Designing a minibinder against MoaD

The site on bacterial MoaD, a molybdenum cofactor biosynthesis protein, poses a mixed chemical problem: nonpolar side chains lie beside arginines, lysine and glutamates. A binder has to cover the oily surface without stranding those charges away from water. All structures and outcomes here are computed predictions, untested by experiment.

Target sequence: MSVIVRIPTALRKITADQDRVPADGASLSQCIASLETSYPGLKERLCDEAGEIRRFVNVYVNGEDVRFLQGLATPLNDGDEVSIVPAVAGGRTAWP

Starting binder, 83 residues: PSEDDVFDRLVERVLRRVRDELSEDELDDLEFAMHGYFEYNPRRHRRFRRAARRNGGNVDRVFEELSDDIDDFLREFRRELRR

Computed backbone of the complex, before any changes:
Amino acid sequence: MSVIVRIPTALRKITADQDRVPADGASLSQCIASLETSYPGLKERLCDEAGEIRRFVNVYVNGEDVRFLQGLATPLNDGDEVSIVPAVAGGRTAWP
Amino acid sequence: PSEDDVFDRLVERVLRRVRDELSEDELDDLEFAMHGYFEYNPRRHRRFRRAARRNGGNVDRVFEELSDDIDDFLREFRRELRR
Repeated sequence: MSVIVRIPTALRKITADQDRVPADGASLSQCIASLETSYPGLKERLCDEAGEIRRFVNVYVNGEDVRFLQGLATPLNDGDEVSIVPAVAGGRTAWP
Repeated sequence: PSEDDVFDRLVERVLRRVRDELSEDELDDLEFAMHGYFEYNPRRHRRFRRAARRNGGNVDRVFEELSDDIDDFLREFRRELRR
């Protein structure tokens, strides 16, 4: 599965200032592994040592928070958009 | 310096203030959370841009000008760490 990943400003030093990068994977976890291969250091900024999505990181697939889907096991389809967003306000999706 | 450069230096300045209170993991989380706090709220983002322009990239002055926002951020961040 080929997807587009939206990269927040905080991580763009790792992606050479790209705000959108391609990635591959049948699931979000595979997508993150693909991102790590292309941009070493990304996985540790998204996941903790136990492999779970960090508390201050929100991940959306086509605008839906994966915490309300299947988390890292969320399946991905060709053309899906994965967004990585900082989550200071308790991980909520409603930013002003 | 660019606004992104000024913000990176502001993050480092905040990290220096709290580094002996937080673990390495928590310091990494703080950096990402601070980007969220200032970039994803239009009013806070505008205040940062104004402070950066007004002070010519002098990070200590930017830090002083935004001290209320930074104190609020740290309070929210610490609250989230304890959840």

Initially, the binder's helix 2 supplies most contacts, with others from helices 1 and 4. Target residues are always labelled as such; all others are the binder's. Each variant is made from the running best and replaces it only by scoring above it.

1. Problem: How do F32Y in helix 2 and F77I in helix 4 fare? Solution: The variant scores far below the start. F32 lay among nonpolar target residues, including L11, F56 and V57, while F77 rested against target F56. Burying a hydroxyl or losing an aromatic ring could be costly, but the variant cannot be placed reliably, so its contacts are unknown.

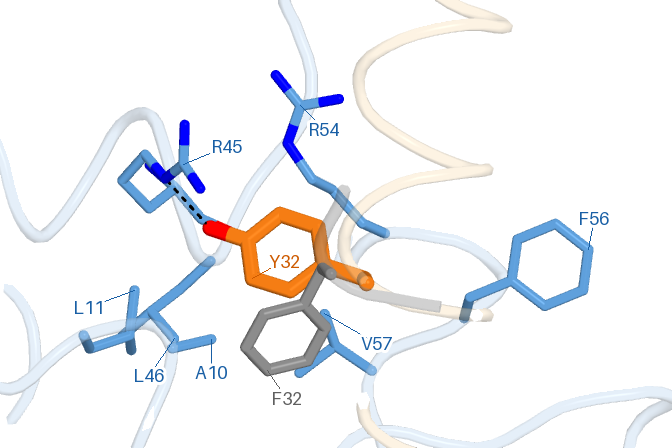
F32Y near target L11, F56 and V57, with the old side chain gray, the new orange and target residues blue. Throughout, dashed lines are the polar contacts of just the one model drawn; some don't hold up in repeat predictions, and the text doesn't count them.

2. Problem: What follows from F7L and D8N in helix 1, with D28Y in helix 2? Solution: This scores above the start and becomes the running best. D28 only grazed target R45, whereas Y28 lies against target E44, R45 and R54 and hydrogen-bonds to that glutamate. E31 also gains a salt bridge to target R45. These gains plausibly outweigh losing D8's bridge to target K13. Position 7 makes no lasting contact.

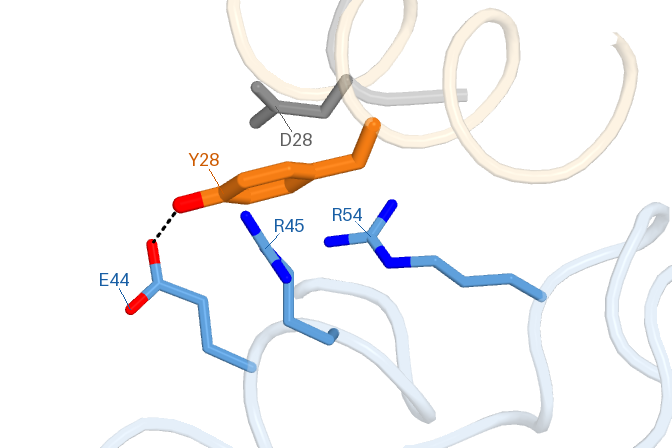
D28Y beside target E44, R45 and R54.

3. Problem: What about E31Q and G36L in helix 2, plus L81W in helix 4? Solution: The variant scores far below the running best, with no dependable bound arrangement. Glutamine cannot keep E31's salt bridge to target R45, and leucine may crowd target P86, A87 and V88, which G36 just brushed.

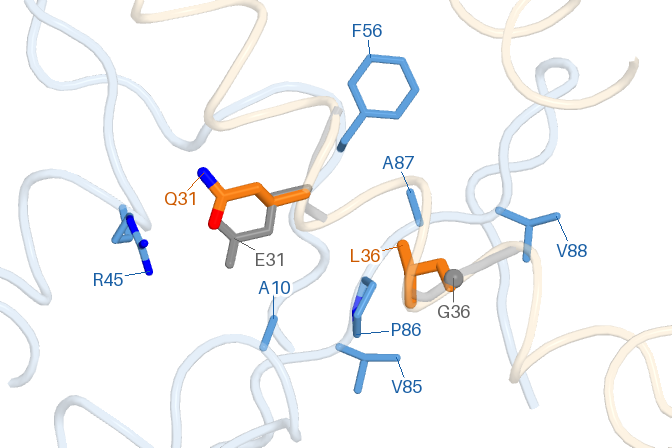
G36L and E31Q, overlaid on the earlier pose, near target R45, P86 and V88.

4. Problem: How do Y28Q, G36H and the helix 4 swap E80A compare? Solution: Together they score below the running best. Q28 hydrogen-bonds to target E44 and R54 but covers less than tyrosine did. H36 gains contact with target P86 through V88, and A80 keeps the backbone hydrogen bond to target R55. The new contacts may not repay the lost ring.

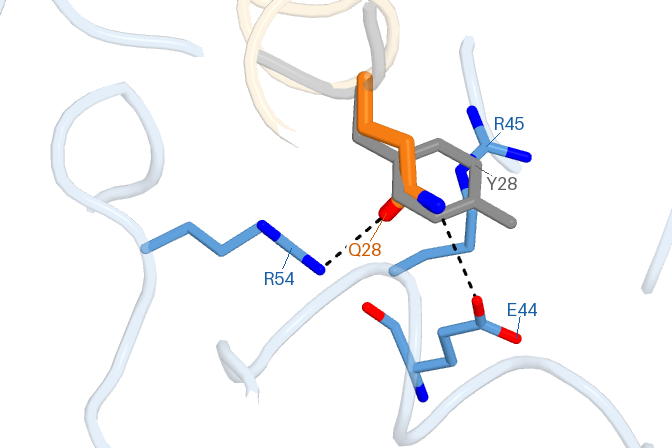
Y28Q with target E44, R45 and R54.

5. Problem: What do R44M in helix 3 and E80P in helix 4 do? Solution: The variant scores about level with the running best and is set aside. Binder position 44 stays off the interface. P80 loses the contacts with target R55, F56 and G90, suggesting they are dispensable, although a new hydrogen bond from N8 to target T9 may compensate.

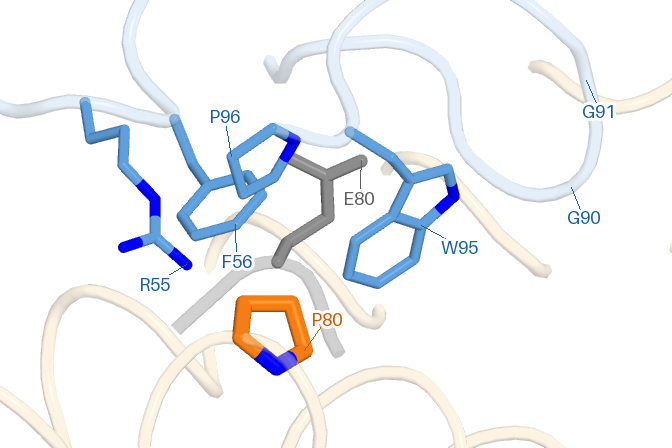
E80P near target R55, F56 and G90.

6. Problem: Where do E12L in helix 1 and D29N in helix 2 land? Solution: They score below the running best. N29 stays against target F56 and adds a hydrogen bond to target R54, but L12 loses a salt bridge to target K13. Removing negative charges beside these basic residues is a plausible cost.

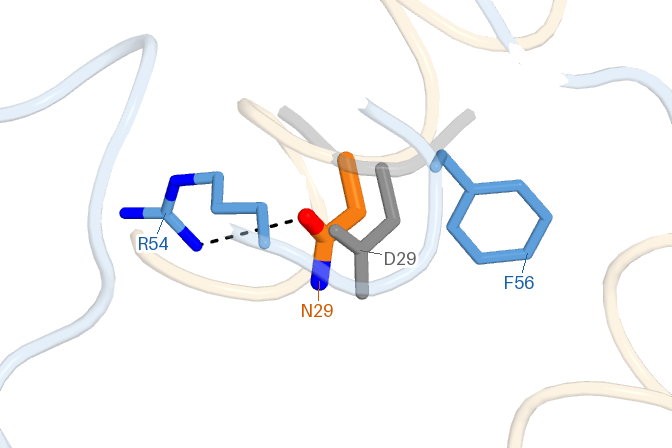
D29N beside target R54 and F56.

7. Problem: What happens with Y40F in helix 2 and F73W in helix 4? Solution: The pair scores below the running best. F40 still covers target V85 and P86, trading target W95 for V88, while W73 only skims target W95. These modest changes do not clearly explain the drop.

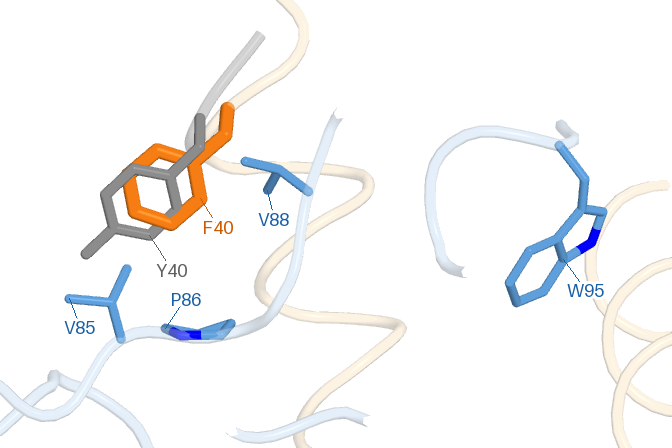
Y40F with target V85, P86, V88 and W95.

8. Problem: How does the binder take D29L, Y40S and R44L? Solution: It scores far below the running best. L29 still meets target F56, but S40 gives up tyrosine's contacts with target V85, P86 and W95, and Y28 leaves target R54. Serine is probably too small to cover that nonpolar patch.

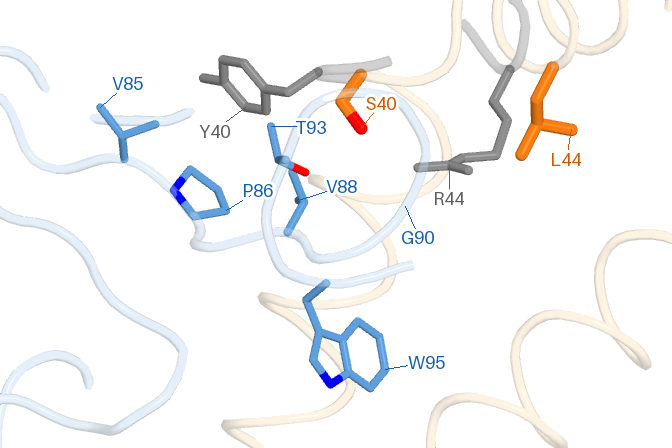
Y40S and R44L, with target V85, P86 and W95.

9. Problem: What comes of N41R in a loop, with F77R and L81Y in helix 4? Solution: The variant scores far below the running best. R77 keeps contact with target F56 and reaches target T93 and W95, but E80 loses its backbone hydrogen bond to target R55. Extra positive charge may be unwelcome near an arginine-bearing surface.

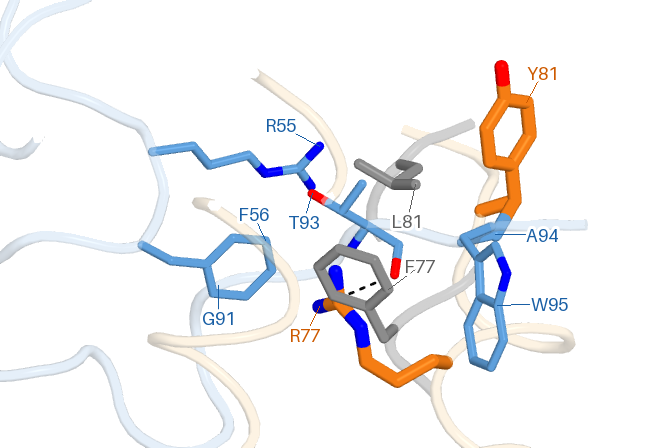
F77R and L81Y near target R55, F56 and W95.

10. Problem: How do the helix 2 swaps A33M and E39V perform? Solution: They score below the running best. M33 touches target W95 as well as F56, while F77 loses its contact with the latter, perhaps displaced by methionine. Valine also cannot make E39's hydrogen bond to target T9.

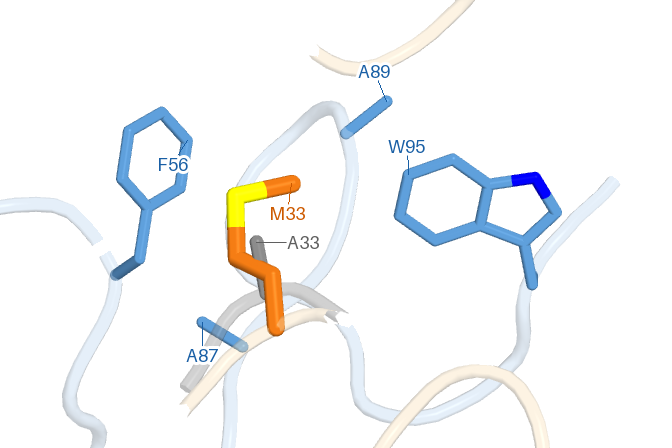
A33M beside target F56 and W95.

11. Problem: And A33S with Y40V, in the same helix? Solution: This scores below the running best. S33 keeps alanine's contact with target F56, but V40 meets target V88 in place of V85, P86 and W95. A short nonpolar side chain seems a poor substitute for tyrosine.

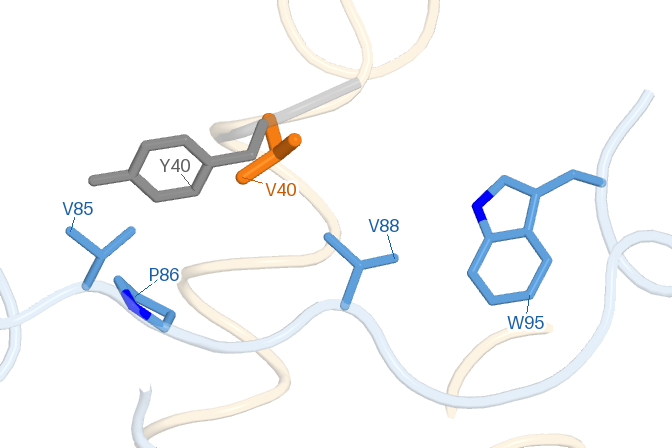
Y40V near target V85, P86, V88 and W95.

12. Problem: What is the effect of D4E in helix 1 and E31D in helix 2? Solution: The variant scores roughly even with the running best, which stays. Position 4 keeps its salt bridge to target R12, and position 31 its bridge to target R45. Charge appears to matter more than length here.

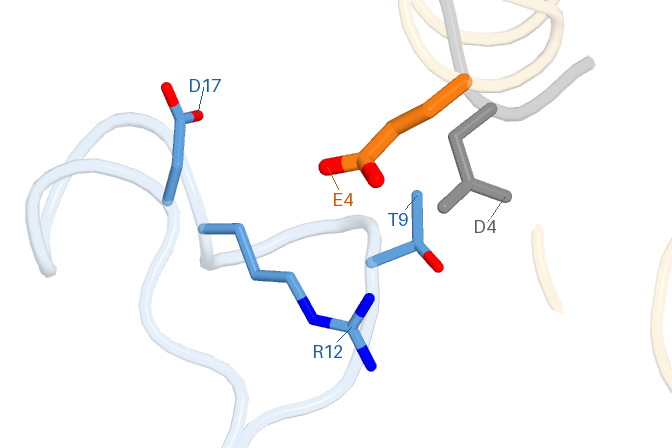
D4E with target T9, R12 and D17.

13. Problem: How do F32L, E39K and the terminal swap R83H fare? Solution: The trio scores below the running best. Of F32's broad nonpolar contacts, L32 retains only target F56. K39 still hydrogen-bonds to target T9 and H83 remains marginal, so poorer filling at 32 is a likely contributor.

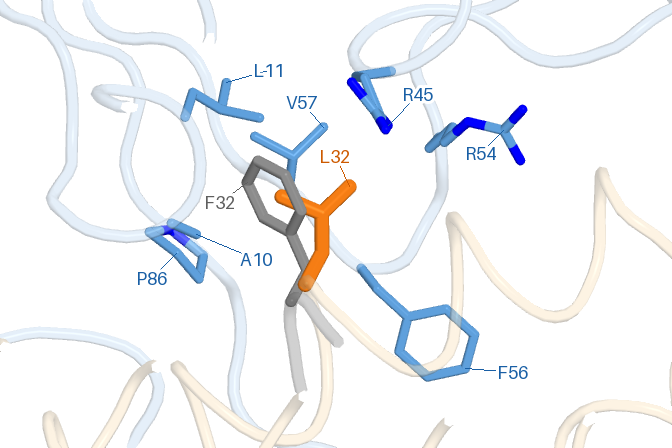
F32L among target A10, L11, F56 and V57.

14. Problem: What do E24K in helix 2 and E76D in helix 4 bring? Solution: The variant scores above the running best, and both swaps carry forward. E24 sat near the like charge of target E44, with which K24 forms a salt bridge. Position 76 has little or no contact either way, so turning repulsion into attraction is the likelier explanation.

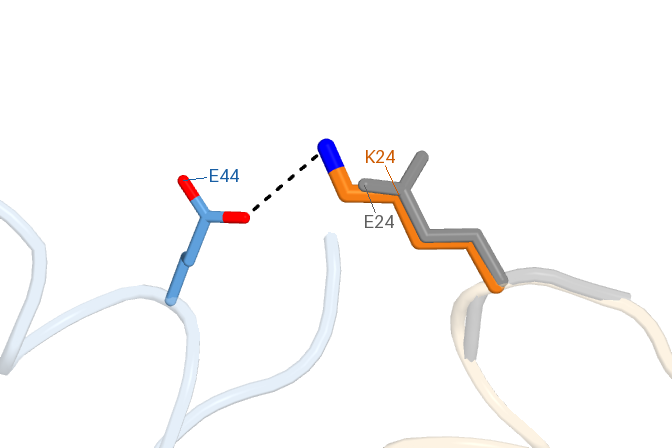
E24K beside target E44.

15. Problem: Where do D25S and F32M, both in helix 2, leave the design? Solution: It scores above the running best and takes its place. S25 removes a negative charge near target E49 and hydrogen-bonds to target R54, whose salt bridge passes from D25 to D29. Flexible M32 keeps target A10, L11, F56, V57 and P86 in reach, as leucine did not. Either swap could drive the gain, which comes despite losing K24's bridge.

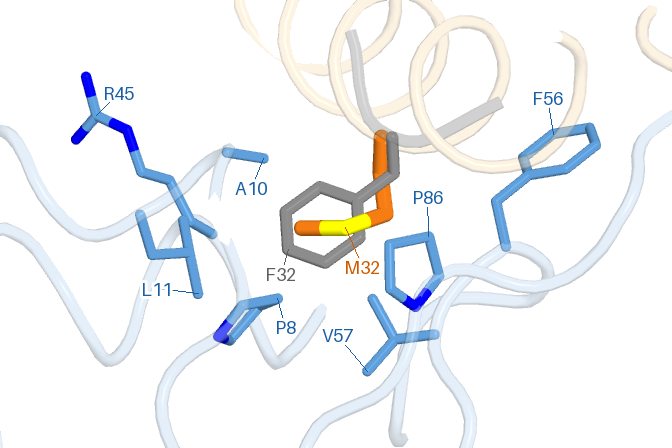
F32M among target A10, L11, F56, V57 and P86.

16. Problem: What results from D4K, D29W and R44E? Solution: The combination scores far below the running best. K4 puts a positive charge beside target R12, formerly a salt-bridge partner. W29 lies against target R55 and F56 but forfeits the bridge to target R54. S25, Y28 and M32 also lose contacts, suggesting that the bulky ring disturbs its neighbours.

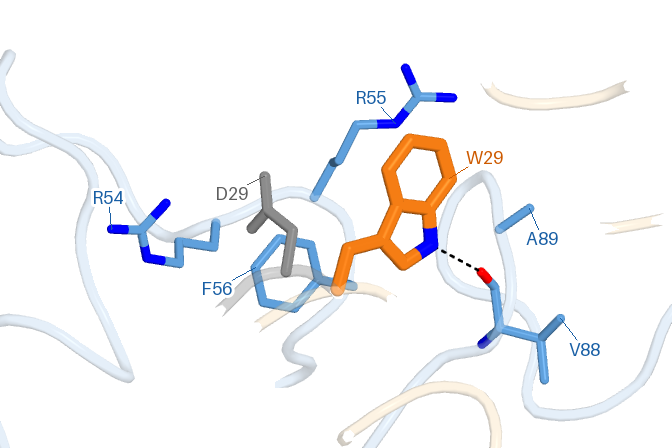
D29W near target R54, R55 and F56.

17. Problem: How do Y40R and F73P compare? Solution: They score below the running best. R40 still touches target V85 and V88, but exchanges packing against target P86 for a hydrogen bond to its backbone. P73 has no stable target contact, though proline may distort helix 4.

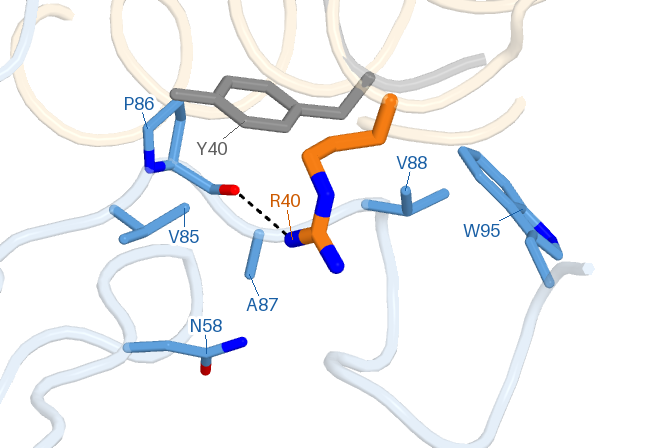
Y40R with target V85, P86 and V88.

18. Problem: What about Y37L in helix 2 and N41D in the following loop? Solution: The variant scores about the same as the running best and is not kept. Position 37 stays clear of the target and D41 merely grazes target V88, which fits the neutral result.

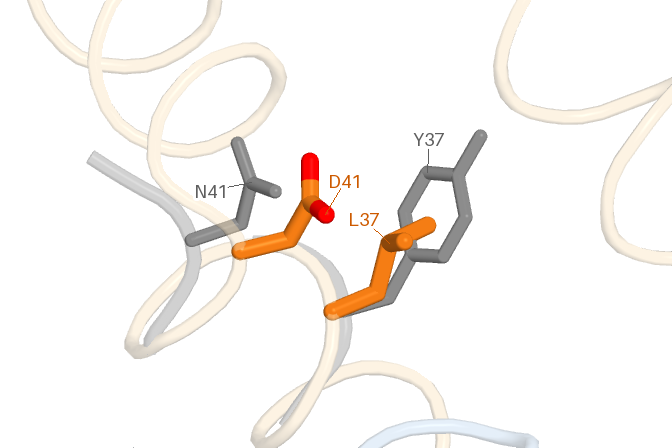
Y37L and N41D, with no target residue near enough to draw.

19. Problem: How do D4N, E31K and F73W turn out? Solution: They score below the running best. The salt bridges from D4 to target R12 and from E31 to its current partner, target K13, both vanish. K31 meets target A10 and W73 meets target W95, apparently without making up the loss.

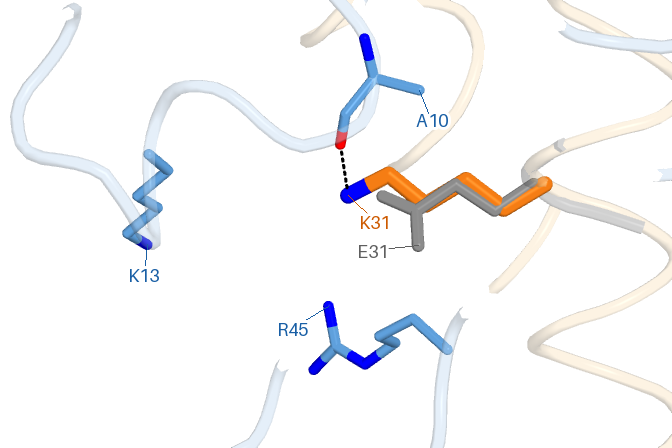
E31K near target A10, K13 and R45.

The overall best is variant 15, carrying F7L, D8N, E24K, D25S, D28Y, F32M and E76D. It scores far above the start, and its interface is predicted with confidence.

Final sequence: PSEDDVLNRLVERVLRRVRDELSKSELYDLEMAMHGYFEYNPRRHRRFRRAARRNGGNVDRVFEELSDDIDDFLRDFRRELRR

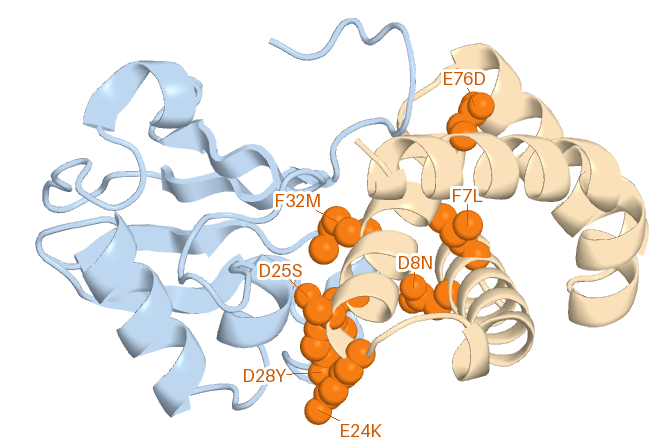
The final complex, with the target pale blue, the binder pale orange and side chains that differ from the start as orange spheres.

Because every variant combines swaps, preferences at single positions are inferences. The predictions favor an interface carried by helix 2: methionine at 32 reaching across the nonpolar centre, tyrosine at 28 along target E44, R45 and R54, and tyrosine at 40 over target V85 and P86. A33 and, from helix 4, F77 help cover target F56.

Around that centre, they favor matching charges locally: acids at 4, 29 and 31 facing the target's basic residues, lysine at 24 near target E44, and neutral serine at 25 near target E49 and R54. They argue against removing those acids, placing bulky residues at 36, using leucine or tyrosine at 32, and replacing A33, Y40 or F77.